# Side-chain changes in a nanobody against an AraC-like DNA-binding protein

The target was an AraC-like DNA-binding protein from Gammaproteobacteria, possibly a single domain of it.

Target sequence: MALSLPLPHDPRLQQIGDSLQVHLDDPRTLMDWSRCLGASEKTLSRLFQRETGLTFRAWRQRLRLLSALTLLEQGDSVTAVALGCGYDSPSAFISVFRQQFGTTPGNFFMY

Starting nanobody, numbered sequentially along the chain: QVQLVESGGGLVQAGDSLRLACAASGITRRPADMGWFRQAPGKEREYIARIDSLGLLIYYADSVKGRYTISRDNAKNTAYLQMNSLKPEDTANYYCAASKRLVFSVRPSKYDYWGQGTQVTVSS

Co-folded model of the target and the binder:
């Protein structure tokens, strides 16, 4: 399983990560964040790519999947985790999870 | 009440090894993130290492990469820091920290629980 999450060093990008730690389902786009942080979207986009090798969207998806794994391991329901990670439905979450991990959330933590 | 208790500190000579342990008690849910910080006199607290509950997110500060190894035993809710090839510069009070949620920064304020620290002193 090759799931890694490079963390950015720029303080503005760290603020995004700090917010997502508390508000995992935060729907703000990088454009929305640029308005909050006083930097152009282009600047933030370049920094994300340079410092993490990922777009913001891809980086956020990995962050959410890692958090989802932790919550599932701790016994949270698939429905609660899917909604908490900002997915519209458990089915949408399960699809992304299967694409990343090759199995369903239920089977991932079964023996 | 959640308590983190560090152990394993002491006085050693340069080149020696030490293993720190941090036992979490009073928890209702396994910490998602456990980490180590250190603070030398007159300096800011330094983020050293972290490990998540699944062992997928492991971080080391550049100052300790290759010399320190973090691990955890979830059955005991304990994190370990194996410190090899110790240098006098590693002398500090070492603090364990834990969080209910994964931490995506190096900021101490993002950790929910802290131990009291264990002193490591490395003589030349």
């Amino acid at each position: 399983m090759a799931l890694s999450l490079p963390l950015p060093h720029d303080p503005r990008l760290q603020q995004i990560g700090d917010s997502l730690q508390v508000h995992l389902d935060d729907p703000r786009t990088l454009m929305d964040w640029s308005r909050c942080l006083g930097a152009s979207e282009k600047t933030l986009s370049r920094l994300f790519q340079r410092e993490t090798g990922l777009t913001f969207r891809a980086w956020r998806q990995r962050l959410r999947l890692l958090s989802a794994l932790t919550l599932l391991e701790q016994g949270d329901s698939v429905t609660a985790v899917a909604l908490g990670c900002g997915y519209d439905s458990p089915s949408a979450f399960i699809s992304v999870f299967r694409q990343q991990f090759g199995t369903t959330p239920g089977n991932f933590f079964m023996y | 009440q959640v308590q983190l208790v560090e152990s394993g500190g002491g006085l050693v000579q340069a080149g020696d090894s030490l293993r720190l342990a941090c036992a979490a008690s009073g928890i209702t849910r396994r910490p998602a993130d456990m980490g180590w910080f250190r603070q030398a006199p007159g300096k800011e607290r330094e983020y050293i290492a972290r490990i998540d509950s699944l062992g997928l997110l492991i971080y080391y500060a550049d100052s300790v990469k290759g010399r320190y190894t973090i691990s955890r035993d979830n059955a005991k809710n304990t994190a370990y820091l194996q410190m090899n090839s110790l240098k006098p510069e590693d002398t500090a009070n070492y603090y364990c920290a834990a969080s209910k949620r994964l931490v995506f920064s190096v900021r101490p304020s993002k950790y929910d629980y802290w131990g009291q620290g264990t002193q490591v002193t490395v003589s030349s």

All structures described here were predicted, and every verdict on binding was computed from those models rather than measured.

## Round 1: position 105

The starting nanobody served as the first template, the best design so far against which a variant was compared. It received lysine in place of Ser105, a CDR3 residue that hydrogen-bonded to Asp18 on a target helix.

Predicted affinity decreased sharply, and the change was dropped. The variant could not be placed reliably on the target. Although lysine can pair with aspartate, its long side chain may not have fitted where serine made a short-range bond.

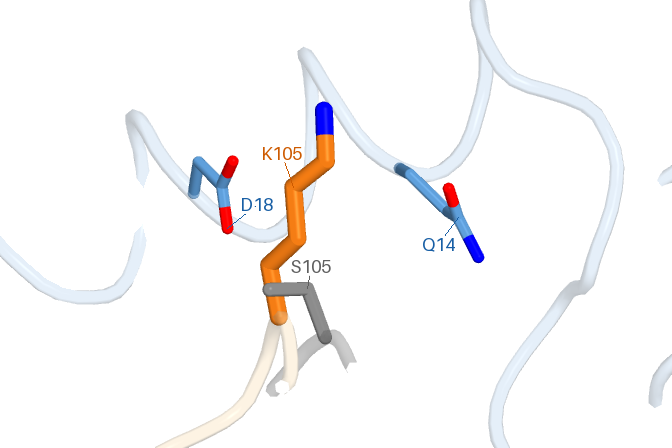
Lysine in place of Ser105 near target Gln14 and Asp18, with the old side chain gray, the new one orange and the target's residues blue. These views use one predicted model apiece and draw its polar contacts as dashes; some don't hold up in repeat predictions, and the text doesn't count them.

## Round 2: position 101

The change was leucine in place of Arg101 in CDR3. The arginine had rested against the target's Gln21 and hydrogen-bonded to its backbone.

The variant outperformed the template in silico and replaced it. Leucine gave up the hydrogen bond but stayed against Gln21. A compact nonpolar side chain probably covered this part of the helix at less cost than a flexible, charged one that had to shed water.

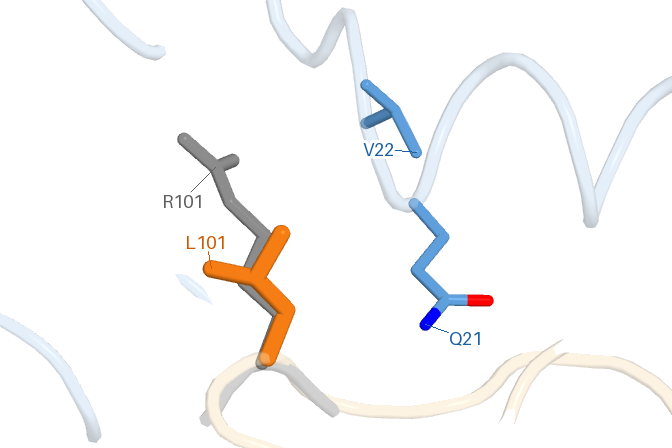
Leucine in place of Arg101, with target Gln21 and Val22.

## Round 3: positions 29 and 59

This round combined leucine in place of Arg29 in CDR1 with glutamate in place of Tyr59 in CDR2. The arginine had lain against target Gln74, hydrogen-bonded to it and formed a salt bridge with Asp76. The tyrosine had only grazed target Leu7.

Computed binding went down, and neither change was kept. Leu29 found no lasting partner, and the binder's Arg30 lost its backbone hydrogen bond to Gln74. Glu59 hydrogen-bonded to target Ser4 and to the backbone of Leu5, which it also leaned against. The losses in CDR1 plausibly outweighed these gains, but the two changes were not tested separately.

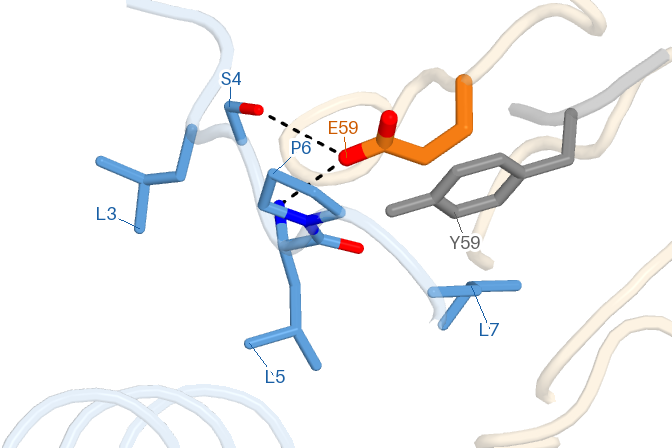
Glutamate in place of Tyr59, beside the target stretch from Leu3 to Leu7.

## Round 4: positions 54 and 101

The template received isoleucine in place of Leu54 in CDR2 and serine in place of Leu101. Leu54 had touched target Leu69 and Glu73, while Leu101 had covered Gln21.

The pair was predicted to be harmful and was discarded. Ile54 kept both partners and also reached target Phe109, but Ser101 made no persistent contact. The binder's Leu56, Leu57 and Leu102 parted from target Leu66, Leu5 and Ser67, respectively. Serine may have been too small to cover Gln21, though the isoleucine could have shared the blame.

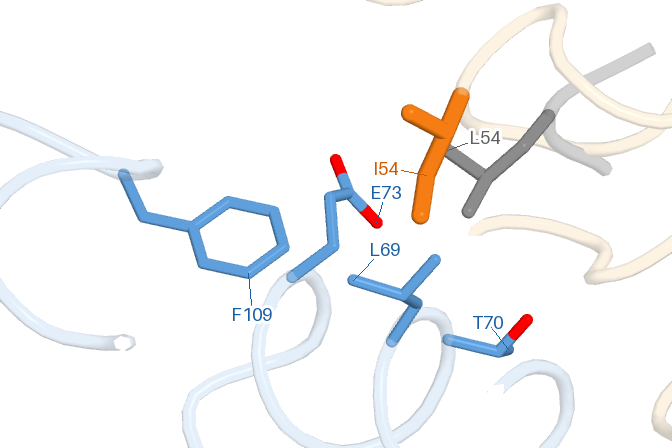
Isoleucine in place of Leu54, with target Leu69, Thr70, Glu73 and Phe109.

## Round 5: positions 31 and 106

The changes were leucine in place of Pro31 in CDR1 and lysine in place of Val106 in CDR3. The proline had made no regular contact with the target, and the valine had merely brushed its Gln14.

Predicted affinity increased, and both changes entered the template. Lys106 lay along target Leu7, hydrogen-bonded to His9 and made a backbone hydrogen bond with Gln14. Leu31 stayed clear of the interface, although its neighbor Arg30 now nestled against target Glu73. The longer reach at 106 offered the more direct explanation, but an effect of removing proline on the shape of CDR1 could not be excluded.

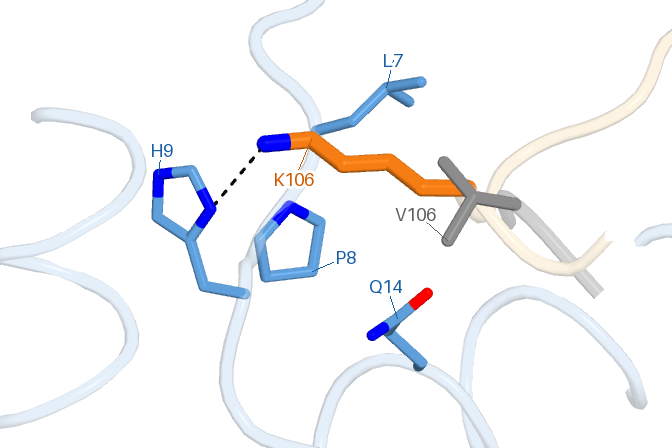
Lysine in place of Val106, with target Leu7, Pro8, His9 and Gln14.

## Round 6: position 101

This round put arginine in place of Leu101, restoring the original residue. The leucine had been in contact with target Gln21.

The variant underperformed in silico, so leucine stayed. Arginine only skimmed Gln21 and Val22. Despite some new contacts elsewhere, the binder's Leu56 and Leu102 lost target Leu66, and Leu57 lost Leu5. Leucine had now been favored over arginine in two backgrounds, which strengthened the inference that this site suited a medium-sized nonpolar group.

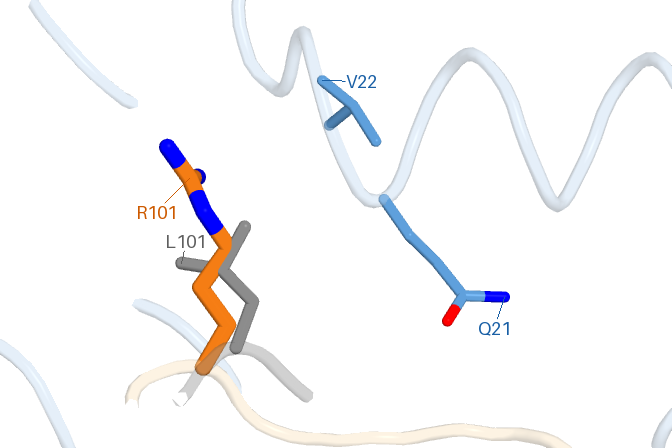
Arginine in place of Leu101, with target Gln21 and Val22.

## Round 7: position 102

The change was phenylalanine in place of Leu102, a CDR3 residue seated against Leu66 and Thr70 on a target helix.

The variant was expected to be a much weaker binder and was set aside. The modelling gave no trustworthy arrangement of the complex. Since both side chains are hydrophobic, shape was the likelier problem: a broad, rigid ring may not have fitted the space that held a branched leucine.

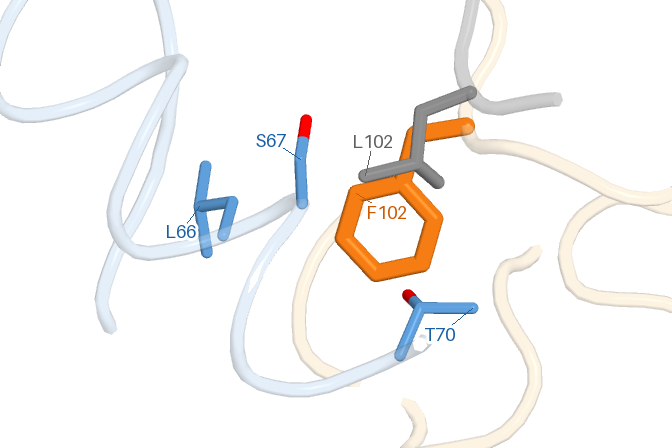
Phenylalanine in place of Leu102, with target Leu66, Ser67 and Thr70.

## Round 8: position 106

Here the binder carried leucine in place of Lys106. The lysine had touched target Leu7, with a hydrogen bond to His9 and a backbone hydrogen bond to Gln14.

The change was predicted to be harmless but brought no clear gain, and the template kept lysine. Leucine contacted Leu7, His9 and Gln14 and preserved the backbone bond. The positive charge and the bond to His9 thus appeared dispensable, provided that the side chain still covered this patch.

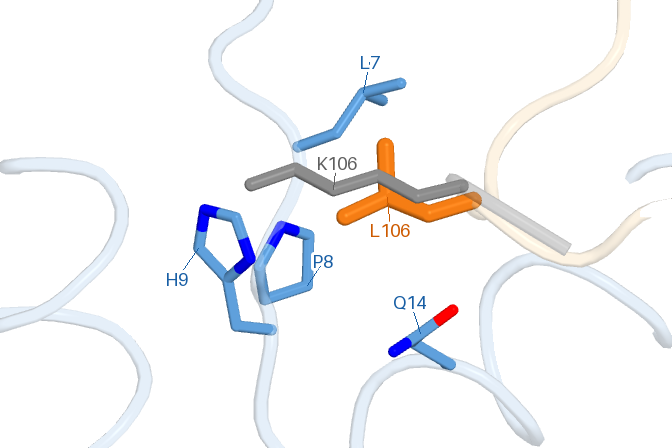
Leucine in place of Lys106, with target Leu7, Pro8, His9 and Gln14.

## Round 9: position 110

The change was alanine in place of Lys110 in CDR3. In the template, this lysine had rested against target Asp18 without forming a salt bridge.

Computed binding went up markedly, and the variant became the template. Ala110 made a backbone hydrogen bond with target Gln21, and the binder's Leu102 regained contact with Ser67. Some contacts lapsed, including the bond from Lys106 to target His9. Removing a long, charged side chain may have let CDR3 settle more comfortably against the helix. The contacts alone did not explain the size of the gain, since Lys110 had made the same backbone bond in the starting design.

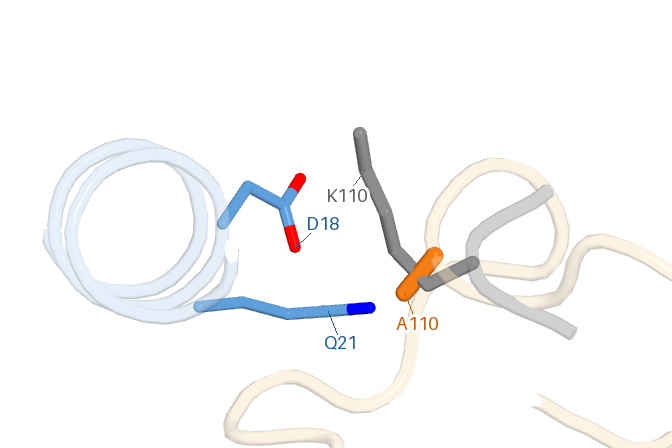
Alanine in place of Lys110, with target Asp18 and Gln21.

## Round 10: position 57

This round put isoleucine in place of Leu57, a CDR2 residue that bridged the target's Leu5 and Leu66.

Predicted affinity decreased, and leucine was retained. Ile57 still touched Leu66 but no longer reached Leu5, and the binder's Leu56 also lost Leu66. Isoleucine has the same mass as leucine but branches closer to the backbone, which probably made it a poorer fit in this hydrophobic cluster.

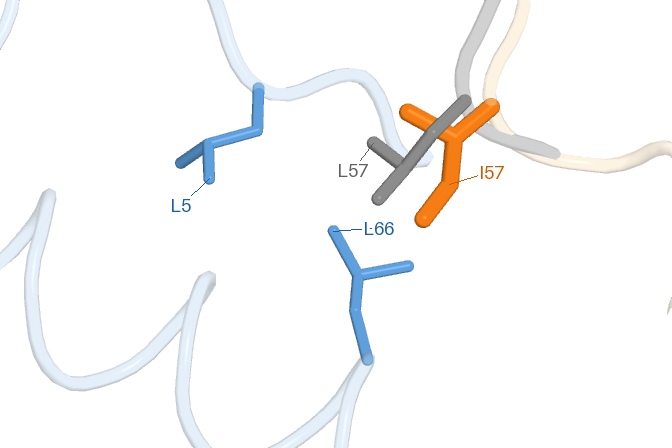
Isoleucine in place of Leu57, with target Leu5 and Leu66.

## Round 11: positions 99 and 102

The CDR3 changes were histidine in place of Ser99 and serine in place of Leu102. Ser99 had hydrogen-bonded to target Gln21, and Leu102 had fitted against Leu66, Ser67 and Thr70.

The variant fell far short of the template in silico and was not pursued. Its position on the target was too uncertain to assign contacts. Histidine might have crowded Gln21, and serine offered little nonpolar surface to Leu66, so either change could have been responsible.

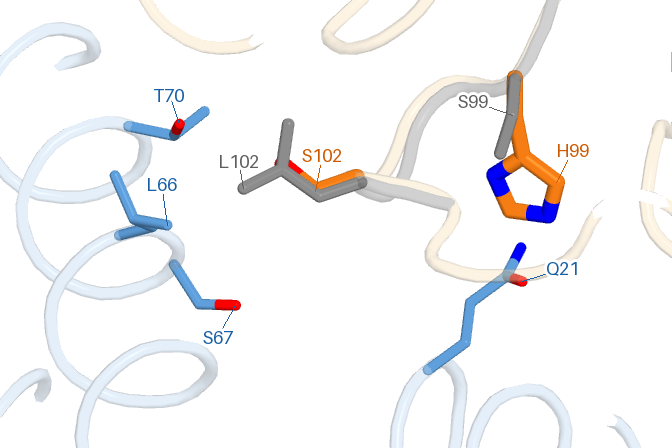
Serine in place of Leu102 and histidine in place of Ser99, laid onto the template's pose, with target Gln21, Leu66, Ser67 and Thr70.

## Round 12: positions 29 and 102

The binder received asparagine in place of Arg29 and proline in place of Leu102. The arginine had engaged target Gln74 and Asp76, and the leucine had met Leu66, Ser67 and Thr70.

Together the changes were predicted to be very harmful, and the template stood. No dependable binding geometry emerged. Asparagine is too short and lacks the charge to reproduce a salt bridge, while proline restricts the backbone and projects less far than leucine. Both CDR1 and CDR3 may therefore have lost their hold, in unknown proportions.

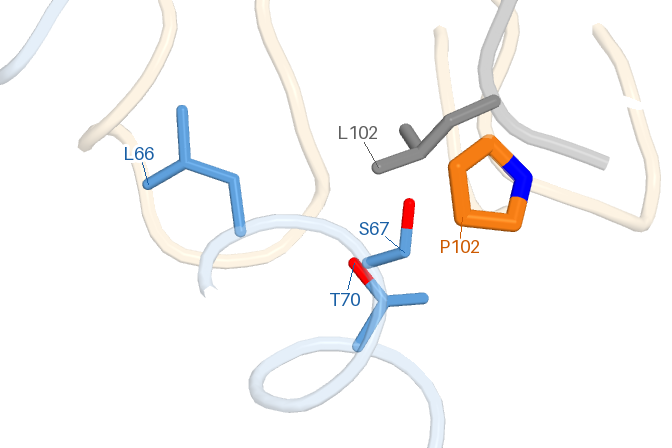
Proline in place of Leu102, with target Leu66, Ser67 and Thr70.

## Round 13: position 105

The change was glycine in place of Ser105, which had touched target Gln14 and hydrogen-bonded to Asp18.

Computed binding went down steeply, so serine remained. The model could not dock this variant with confidence. Glycine removed the hydroxyl and may also have loosened the loop. Taken with the lysine result, this suggested that the site needed both small size and a hydrogen-bonding group.

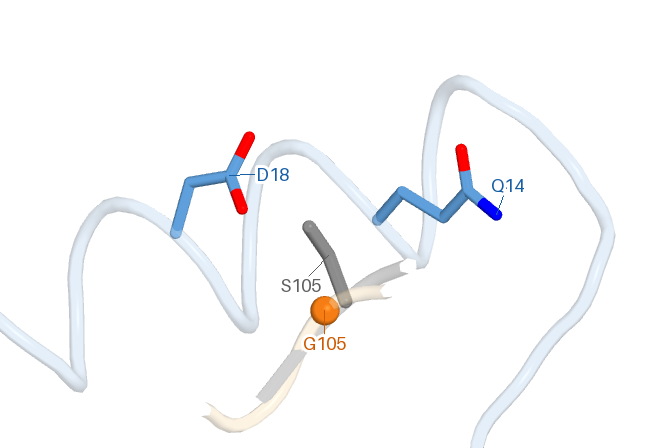
Glycine in place of Ser105, with target Gln14 and Asp18.

## Round 14: position 104

This round put histidine in place of Phe104 in CDR3. The phenyl ring had sat among target Leu5, Gly17, Gln21 and Leu63.

A far weaker binder was predicted, and the change was rejected. His104 kept Gly17, Gln21 and Leu63 and added a hydrogen bond to target Ser67, but it lost Leu5. The binder's Leu56 also came away from Leu66. The new bond apparently could not pay for putting a smaller, polar ring into a largely nonpolar pocket.

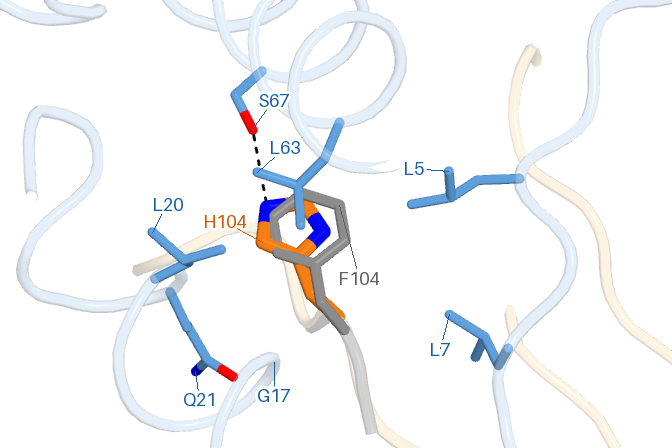
Histidine in place of Phe104, with nearby target residues including Leu5, Gly17, Gln21, Leu63 and Ser67.

## Round 15: positions 102 and 105

The variant combined proline in place of Leu102 with phenylalanine in place of Ser105. The leucine had contacted target Leu66, Ser67 and Thr70, while the serine had touched Gln14 and bonded to Asp18.

Predicted affinity dropped greatly, and neither change was carried forward. Phe105 spread across target Leu7, Pro8, Gln14, Gly17, Gln21 and Trp59 and made a backbone hydrogen bond with Gln21, but the bond to Asp18 was gone. Pro102 kept only Ser67 and Thr70, and the binder's Leu56 and Leu57 lost their hydrophobic partners. The ring's broad contact seemed not to offset these losses, although neither change was isolated.

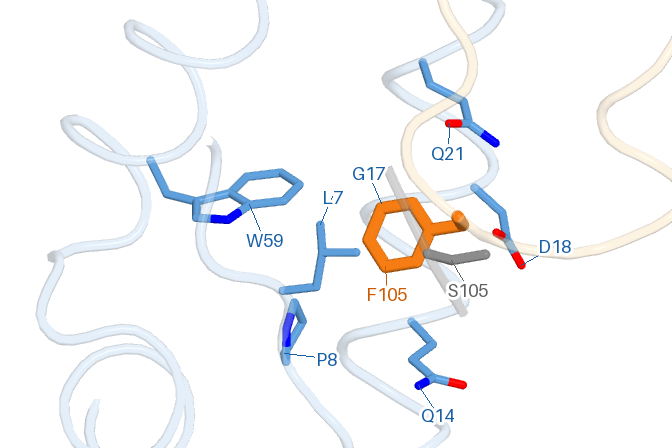
Phenylalanine in place of Ser105, with target Leu7, Pro8, Gln14, Gly17, Asp18, Gln21 and Trp59.

## Round 16: positions 102 and 106

The changes were serine in place of Leu102 and glutamine in place of Lys106. Leu102 had lain against target Leu66, Ser67 and Thr70, and Lys106 had touched Leu7 and made a backbone hydrogen bond with Gln14.

The variant underperformed by a wide margin in silico, leaving the template unchanged. Ser102 hydrogen-bonded to Thr70 but gave up the leucine's packing, and Gln106 kept Leu7 without the bond to Gln14. The binder's Leu56, Leu57 and Leu101 also lost contacts. Because every variant lacking Leu102 had fared poorly, the serine was the stronger suspect, though glutamine may have contributed.

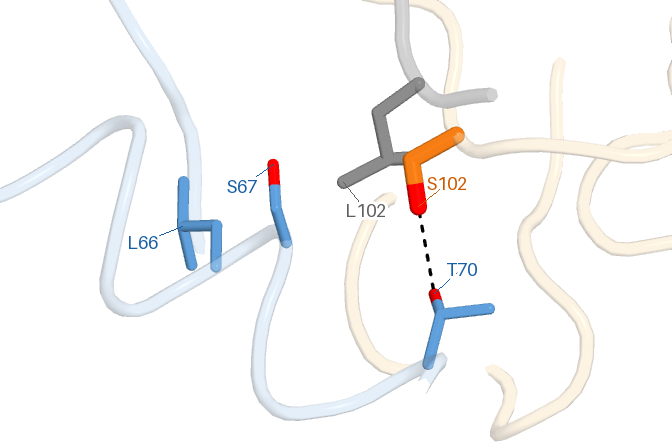
Serine in place of Leu102, with target Leu66, Ser67 and Thr70.

## The best design and what the target favored

The best design came from round 9 and carried Leu31, Leu101, Lys106 and Ala110. Its interface was modelled with confidence, and it was expected to be a much stronger binder than the starting nanobody.

Final sequence: QVQLVESGGGLVQAGDSLRLACAASGITRRLADMGWFRQAPGKEREYIARIDSLGLLIYYADSVKGRYTISRDNAKNTAYLQMNSLKPEDTANYYCAASKLLVFSKRPSAYDYWGQGTQVTVSS

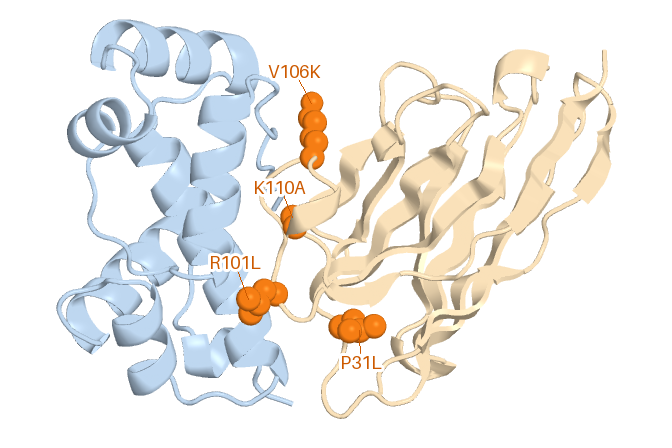
The final complex, with the target pale blue, the binder pale orange and the side chains that differ from the start as orange spheres.

The predictions favored a closely fitted hydrophobic center. The binder's Phe104 sat between target Leu5, Gly17, Gln21 and Leu63, while Leu56, Leu57 and Leu102 gathered around Leu66. Leucine was also preferred to arginine at binder position 101, over target Gln21 and Val22.

Polar contacts flanked this center. The models favored a small hydroxyl-bearing residue at 105 for target Asp18, alanine over lysine at 110, and either lysine or leucine at 106 beside target Leu7 and Gln14. The binder's Arg29, Arg30 and Arg107 formed salt bridges with target Asp76, Glu73 and Asp18, respectively, and Ser99 bonded to Gln21, though none of these was changed alone.

The predictions argued against a polar ring at binder position 104, an aromatic ring at 102, isoleucine at 57, and lysine or glycine at 105. On the weaker evidence of paired changes, they also disfavored serine or proline at 102, serine at 101, and giving up the arginine at 29.